The binder covers a helical face of its target, where acidic side chains alternate with hydrophobic ones, together with an adjoining N-terminal loop that carries two aromatic rings. The target is an archaeal protein containing a TrmB transcription regulator N-terminal domain, and the binder is a nanobody.

Target sequence: MTVKAQKKEYFSPIQDKILERLEVSGSLTRRDLVRVLNTPRTTIYDNLVKLEKRKLVEKISRSTGNRGRPLIFWKIKK

Starting nanobody: EVQLVESGGRLVRTGGSLRLSCAASGFTFSKYHMGWFRQAPGKEREVVAAIFRRGLVPWHADFVKGRFTISRDNAKNTVYLQMNSLKPEDTAVYYCAAREAGSSSNENQYWGQGTQVTVSS

All structures and outcomes here are computed predictions, and none has been tested by experiment. Numbering runs sequentially along each chain and follows no antibody scheme. At the outset, the binder's CDR2 lies against the target helix around Leu19, Glu20 and Glu23, while CDR3 reaches target Tyr10, Asp16 and Glu20. Each step is made on the best design so far and compared with it.

The first step is Ala101→Pro in CDR3, where the alanine only grazes target Glu20. The result is a large predicted gain, and the proline is kept. It rests against Glu20 and the pose shifts: binder Arg53 forms a salt bridge to that glutamate as His33 and Gly102 release it, and binder Ser104 and Ser105 hydrogen bond to target Glu9 and the Tyr10 backbone, respectively. Proline probably stiffens the loop in a shape that suits this surface.

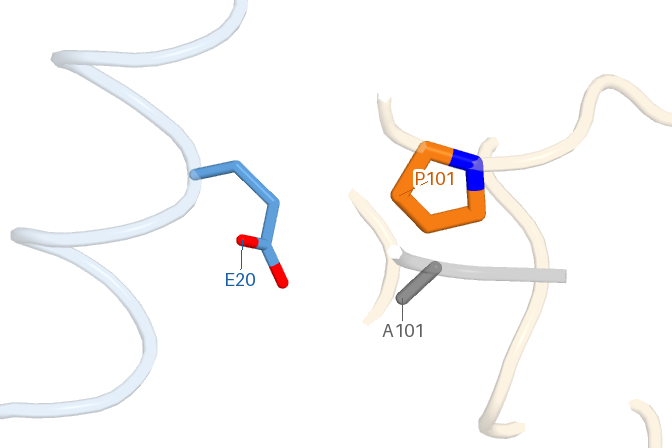
Ala101→Pro beside target Glu20, with the old side chain gray, the new one orange and target residues blue. Each close-up shows one of several predicted models, with close polar atoms joined by dashes; some don't hold up in repeat predictions, and the text doesn't count them.

Arg53→Ile removes the CDR2 side chain that makes that salt bridge to target Glu20. This is computed to be unfavorable, so arginine stays. The isoleucine backbone hydrogen bonds to target Glu23, and binder His33 and Gly102 return to Glu20, but these contacts apparently cannot replace the charge pair.

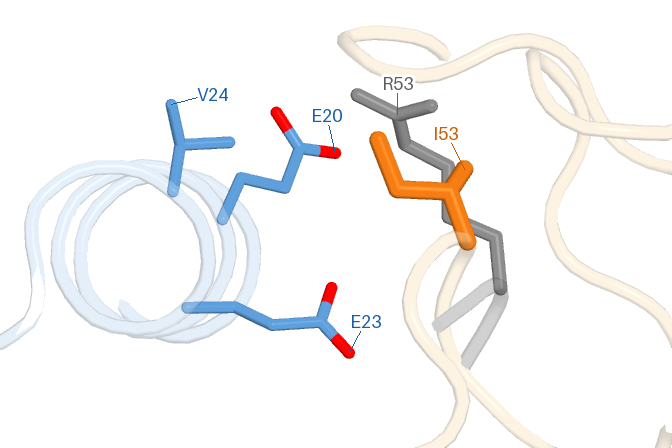
Arg53→Ile with target Glu20, Glu23 and Val24.

Leu56→Gly + Val57→Ile alters two CDR2 residues that touch target Glu23, the valine also reaching Leu19 and Ile76. The pair is predicted to impair binding severely, and no reliable pose emerges. Glycine may loosen the loop or isoleucine may crowd it; the effects cannot be separated.

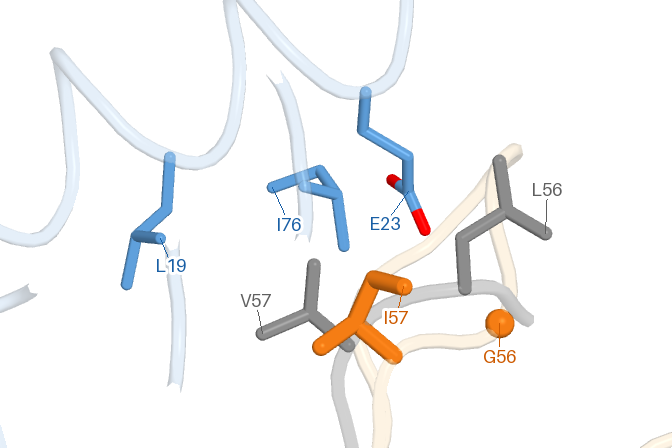
Leu56→Gly + Val57→Ile laid onto the earlier pose, with target Leu19, Glu23 and Ile76.

In Arg54→Leu + Ser105→Thr, the binder's arginine lies against target Glu23 and Val24, and its serine touches target Tyr10 and bonds to its backbone. Together the edits are computed to be favorable, and both carry forward. The new residues preserve those contacts, and the threonine adds target Phe11. Extra nonpolar packing may help, though neither edit can be credited alone.

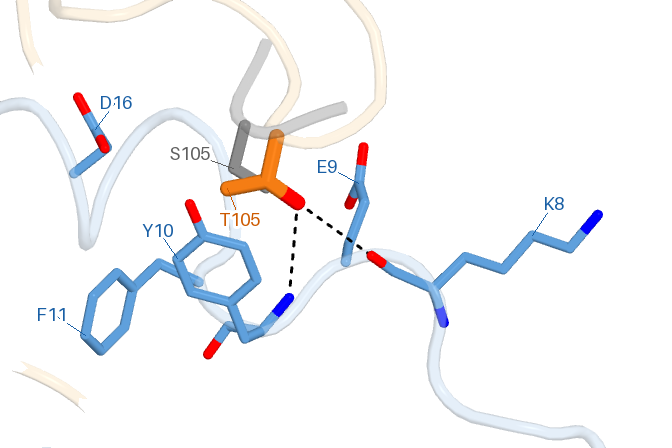
Ser105→Thr among target Glu9, Tyr10, Phe11 and Asp16.

Next, Leu54→Phe + Gly102→Lys replaces that leucine on target Glu23 and Val24, along with a CDR3 glycine whose backbone now bonds to target Asp16. A large predicted loss follows, with the nanobody no longer placed convincingly. Either larger side chain could be a poor fit.

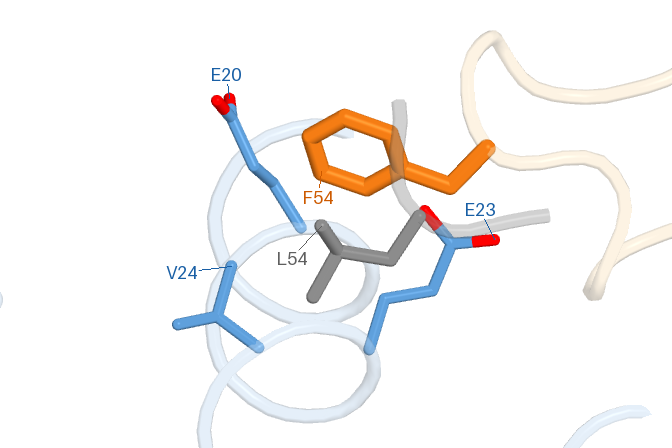
Leu54→Phe near target Glu20, Glu23 and Val24.

His33→Ser shortens a CDR1 residue that leans on target Glu20. It is computed to be strongly unfavorable. Serine finds no lasting partner, and binder Thr105 loses its bond to the target Tyr10 backbone, despite new framework contacts with target Val3 and Lys4. The histidine ring may help seat the neighboring loops.

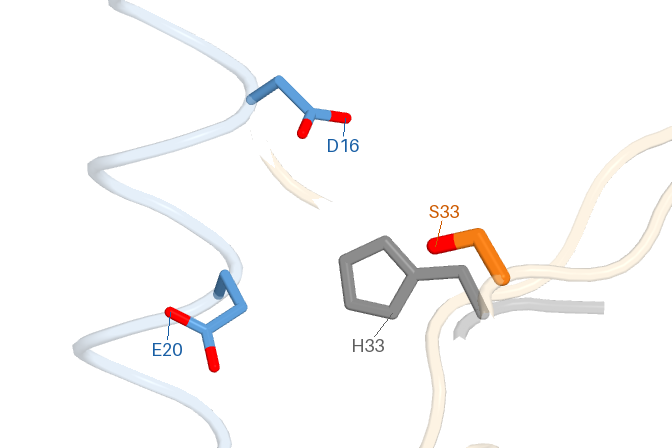
His33→Ser with target Asp16 and Glu20.

Phe52→Tyr + Leu54→Tyr changes a ring nestled among target Phe11, Asp16, Leu19 and Glu20, plus the leucine on Glu23 and Val24. The predicted loss is large, and the pose becomes uncertain. The site around binder Phe52 may have no room for a hydroxyl, but the second tyrosine could equally be responsible.

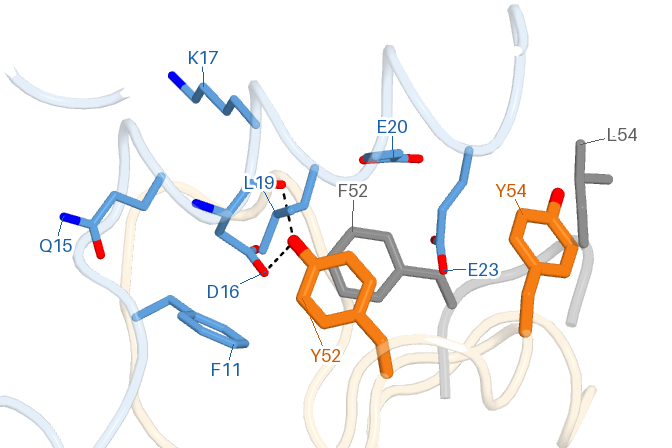
Phe52→Tyr + Leu54→Tyr against target Phe11, Asp16, Leu19, Glu20 and Glu23.

Gly55→Gln adds a side chain where the CDR2 backbone hydrogen bonds to target Glu23. This single edit is predicted to impair binding greatly, leaving no trustworthy pose. Glycine adopts backbone angles that other residues resist, and the turn may need them to present its amides to the carboxylate.

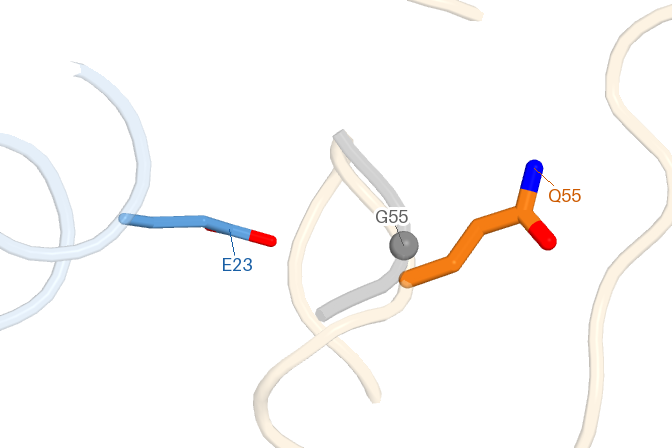
Gly55→Gln beside target Glu23.

Trp59→Ala strips away the indole that lies against target Tyr10 and Phe11. The outcome is a predicted loss. Alanine still touches Tyr10 but misses Phe11, and binder Thr105 lets go of Tyr10. New backbone bonds to the target loop seem a poor substitute for a broad aromatic surface.

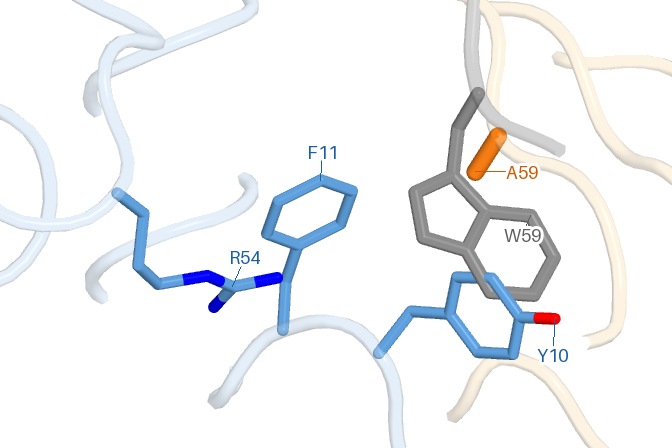
Trp59→Ala with the target's Tyr10, Phe11 and Arg54.

Gly102→Met revisits the glycine whose backbone bonds to target Asp16. It is predicted to improve binding and joins the best design so far. Methionine trades that bond for contact with target Lys17, and in the shifted pose binder Arg53 reaches target Val24 and binder Val57 meets target Phe11. The flexible, nonpolar side chain plausibly suits the aliphatic stem of the lysine.

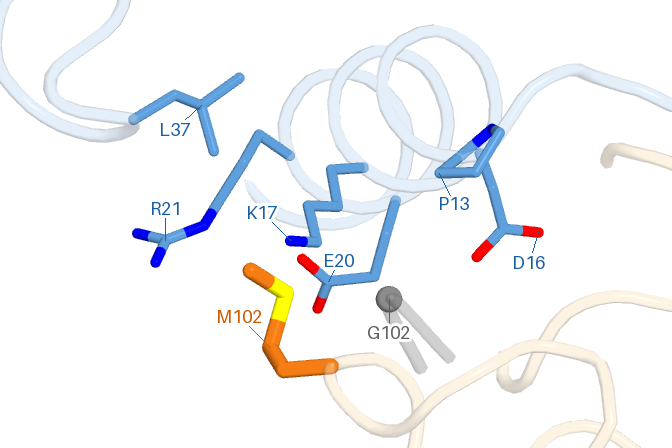
Gly102→Met among target Asp16, Lys17, Glu20, Arg21 and Leu37.

Leu54→Gln + Arg99→Lys swaps the leucine on target Glu23 and the CDR3 arginine paired with target Asp16. The combination is computed to be highly unfavorable and yields no dependable pose. Lysine keeps the charge without the reach or hydrogen bonding geometry of arginine, which may matter, although the glutamine confounds the comparison.

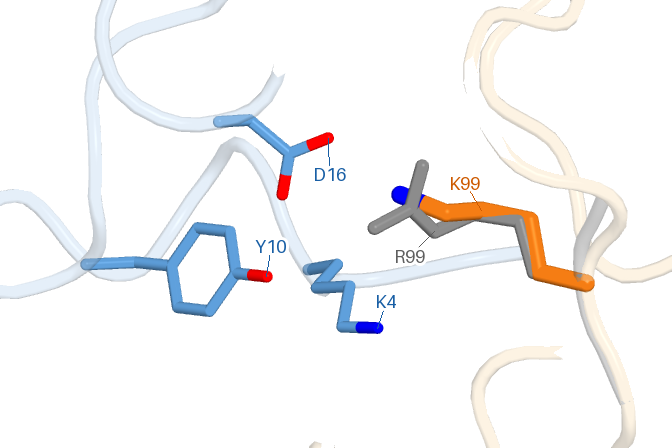
Arg99→Lys laid onto the earlier pose, with target Lys4, Tyr10 and Asp16.

Binder Leu56 touches target Glu23 and bonds to it through the backbone, and Leu56→Tyr puts a ring there. This brings a large predicted loss. Tyrosine keeps both contacts and reaches target Lys78, but the pose moves and binder Thr105 comes off target Tyr10 and Asp16. Accommodating the ring may cost packing elsewhere.

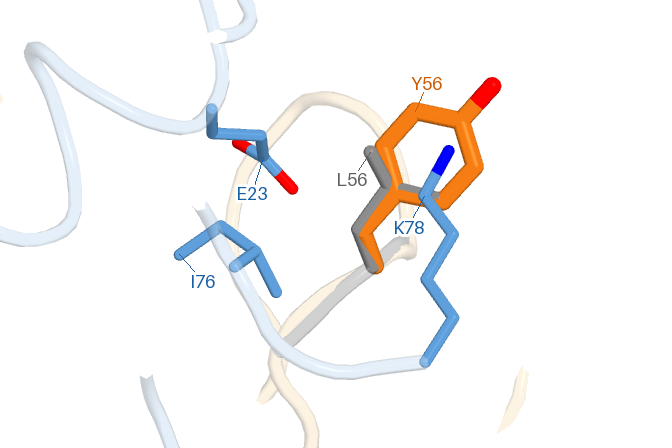
Leu56→Tyr with target Glu23, Ile76 and Lys78.

Leu56→Lys gives the same position on target Glu23 a positive charge. It is predicted to impair binding. Lysine retains the leucine's contacts in a shifted pose and forms no salt bridge, so it may sacrifice a compact hydrophobic shape for little return.

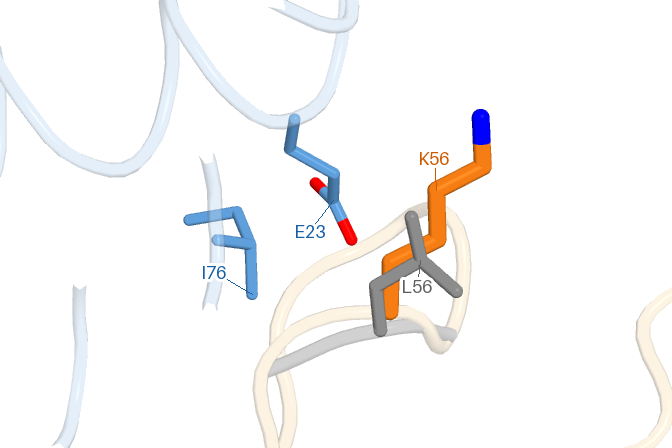
Leu56→Lys near target Glu23 and Ile76.

His33→Tyr + Leu56→His edits the residues resting on target Glu20 and Glu23, respectively. The step is computed to be strongly unfavorable, with no well-defined complex. A ring at position 56 may again be awkward, or tyrosine may be too large at position 33.

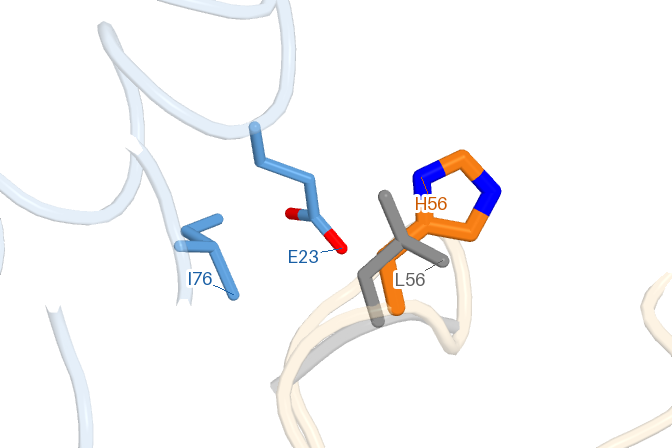
Leu56→His beside target Glu23 and Ile76.

Gly55→Asn + Glu107→Gln pairs the glycine bonded to target Glu23 with a CDR3 residue that now has no consistent target contact. The result is a large predicted loss and an unresolved pose. Given Gly55→Gln, losing the glycine is the likelier cause, though this step does not isolate it.

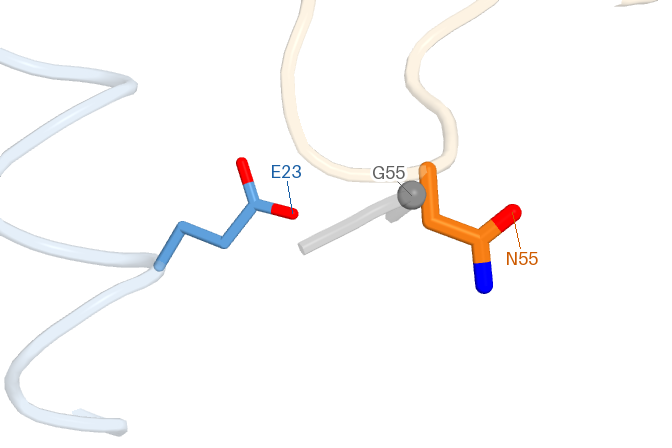
Gly55→Asn with target Glu23.

Asn106→His changes a CDR3 residue that just brushes target Thr2, Lys4 and Ala5. The edit is computed to be unfavorable. Histidine only skims target Val3, and binder Thr105 leaves target Asp16. Such light contacts at position 106 do not explain the result.

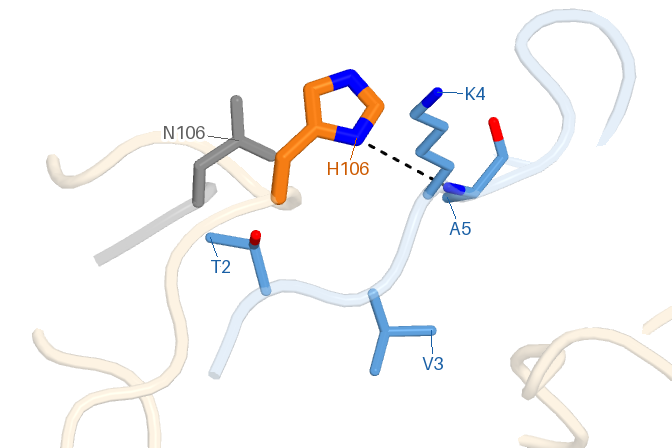
Asn106→His near target Thr2, Val3, Lys4 and Ala5.

Leu54→Val + Gly55→Glu alters adjacent residues whose backbones both bond to target Glu23. It is predicted to impair binding sharply, and no credible pose remains. Strain in the turn, branching at valine and repulsion between the glutamates could each contribute.

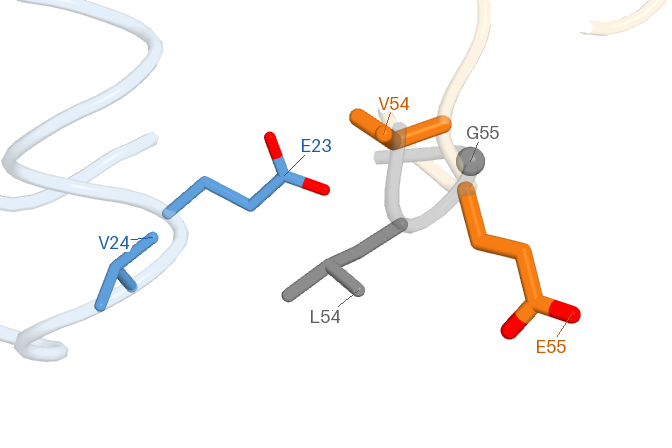
Leu54→Val + Gly55→Glu with target Glu23 and Val24.

Leu56→Phe + Glu107→Asp replaces the leucine on target Glu23 and shortens the binder glutamate that lacks a steady partner. Here the predicted loss is large. Phenylalanine holds Glu23 and aspartate stays unengaged, while the pose shifts and binder Thr105 leaves target Tyr10. The resemblance to Leu56→Tyr points toward the ring without clearing the aspartate.

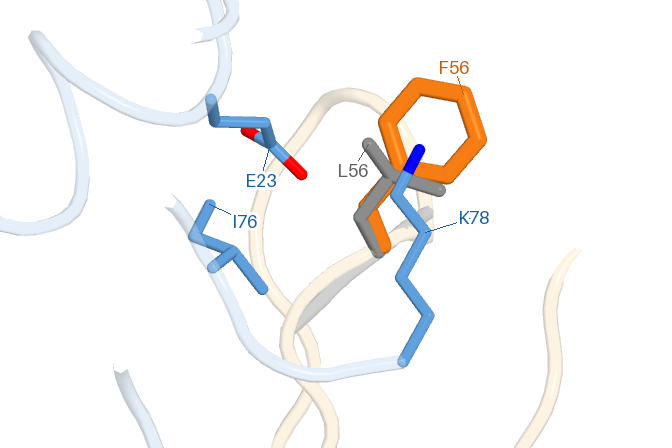
Leu56→Phe with target Glu23, Ile76 and Lys78.

Pro101→Glu exchanges the proline lying against target Glu20 for an acid. This is computed to be highly unfavorable. The contact persists but brings two negative charges close together, so repulsion probably compounds the loss of the proline's rigidity.

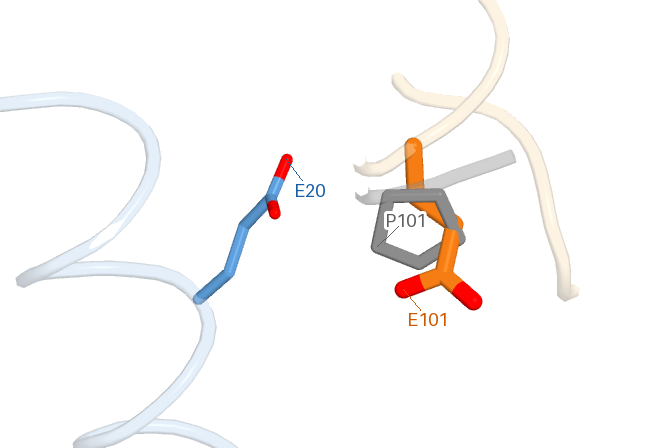
Pro101→Glu beside target Glu20.

The best design of the series carries Arg54→Leu + Ala101→Pro + Gly102→Met + Ser105→Thr. It represents a large predicted gain over the start and has a confidently modelled interface.

Final nanobody: EVQLVESGGRLVRTGGSLRLSCAASGFTFSKYHMGWFRQAPGKEREVVAAIFRLGLVPWHADFVKGRFTISRDNAKNTVYLQMNSLKPEDTAVYYCAAREPMSSTNENQYWGQGTQVTVSS

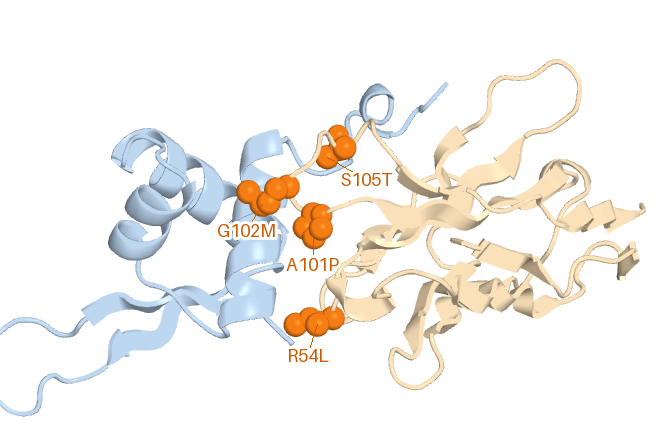
The whole final complex, with the target pale blue, the binder pale orange and the side chains that differ from the start as orange spheres.

The predictions favor a binder that meets each acid on the target helix in its own way. Target Asp16 and Glu20 pair with binder Arg99 and Arg53, and binder His33 and Pro101 also rest against Glu20. Target Glu23 is held by the backbone of binder residues 53 to 56, where the preferred design has glycine at 55 between two leucines. The glycine and Leu56 are supported by single edits, whereas positions 52, 54, 57, 99 and 105 change only in combinations.

Around those acids, the predictions favor hydrophobic packing: binder Phe52 between target Phe11 and Leu19, Val57 on target Phe11 and Ile76, a broad Trp59 and a small Thr105 at target Tyr10, and Met102 along target Lys17. They disfavor a side chain at binder position 55, a ring or a lysine at 56, an acid at 101, loss of the charge at 53, and trimming the rings at 33 or 59.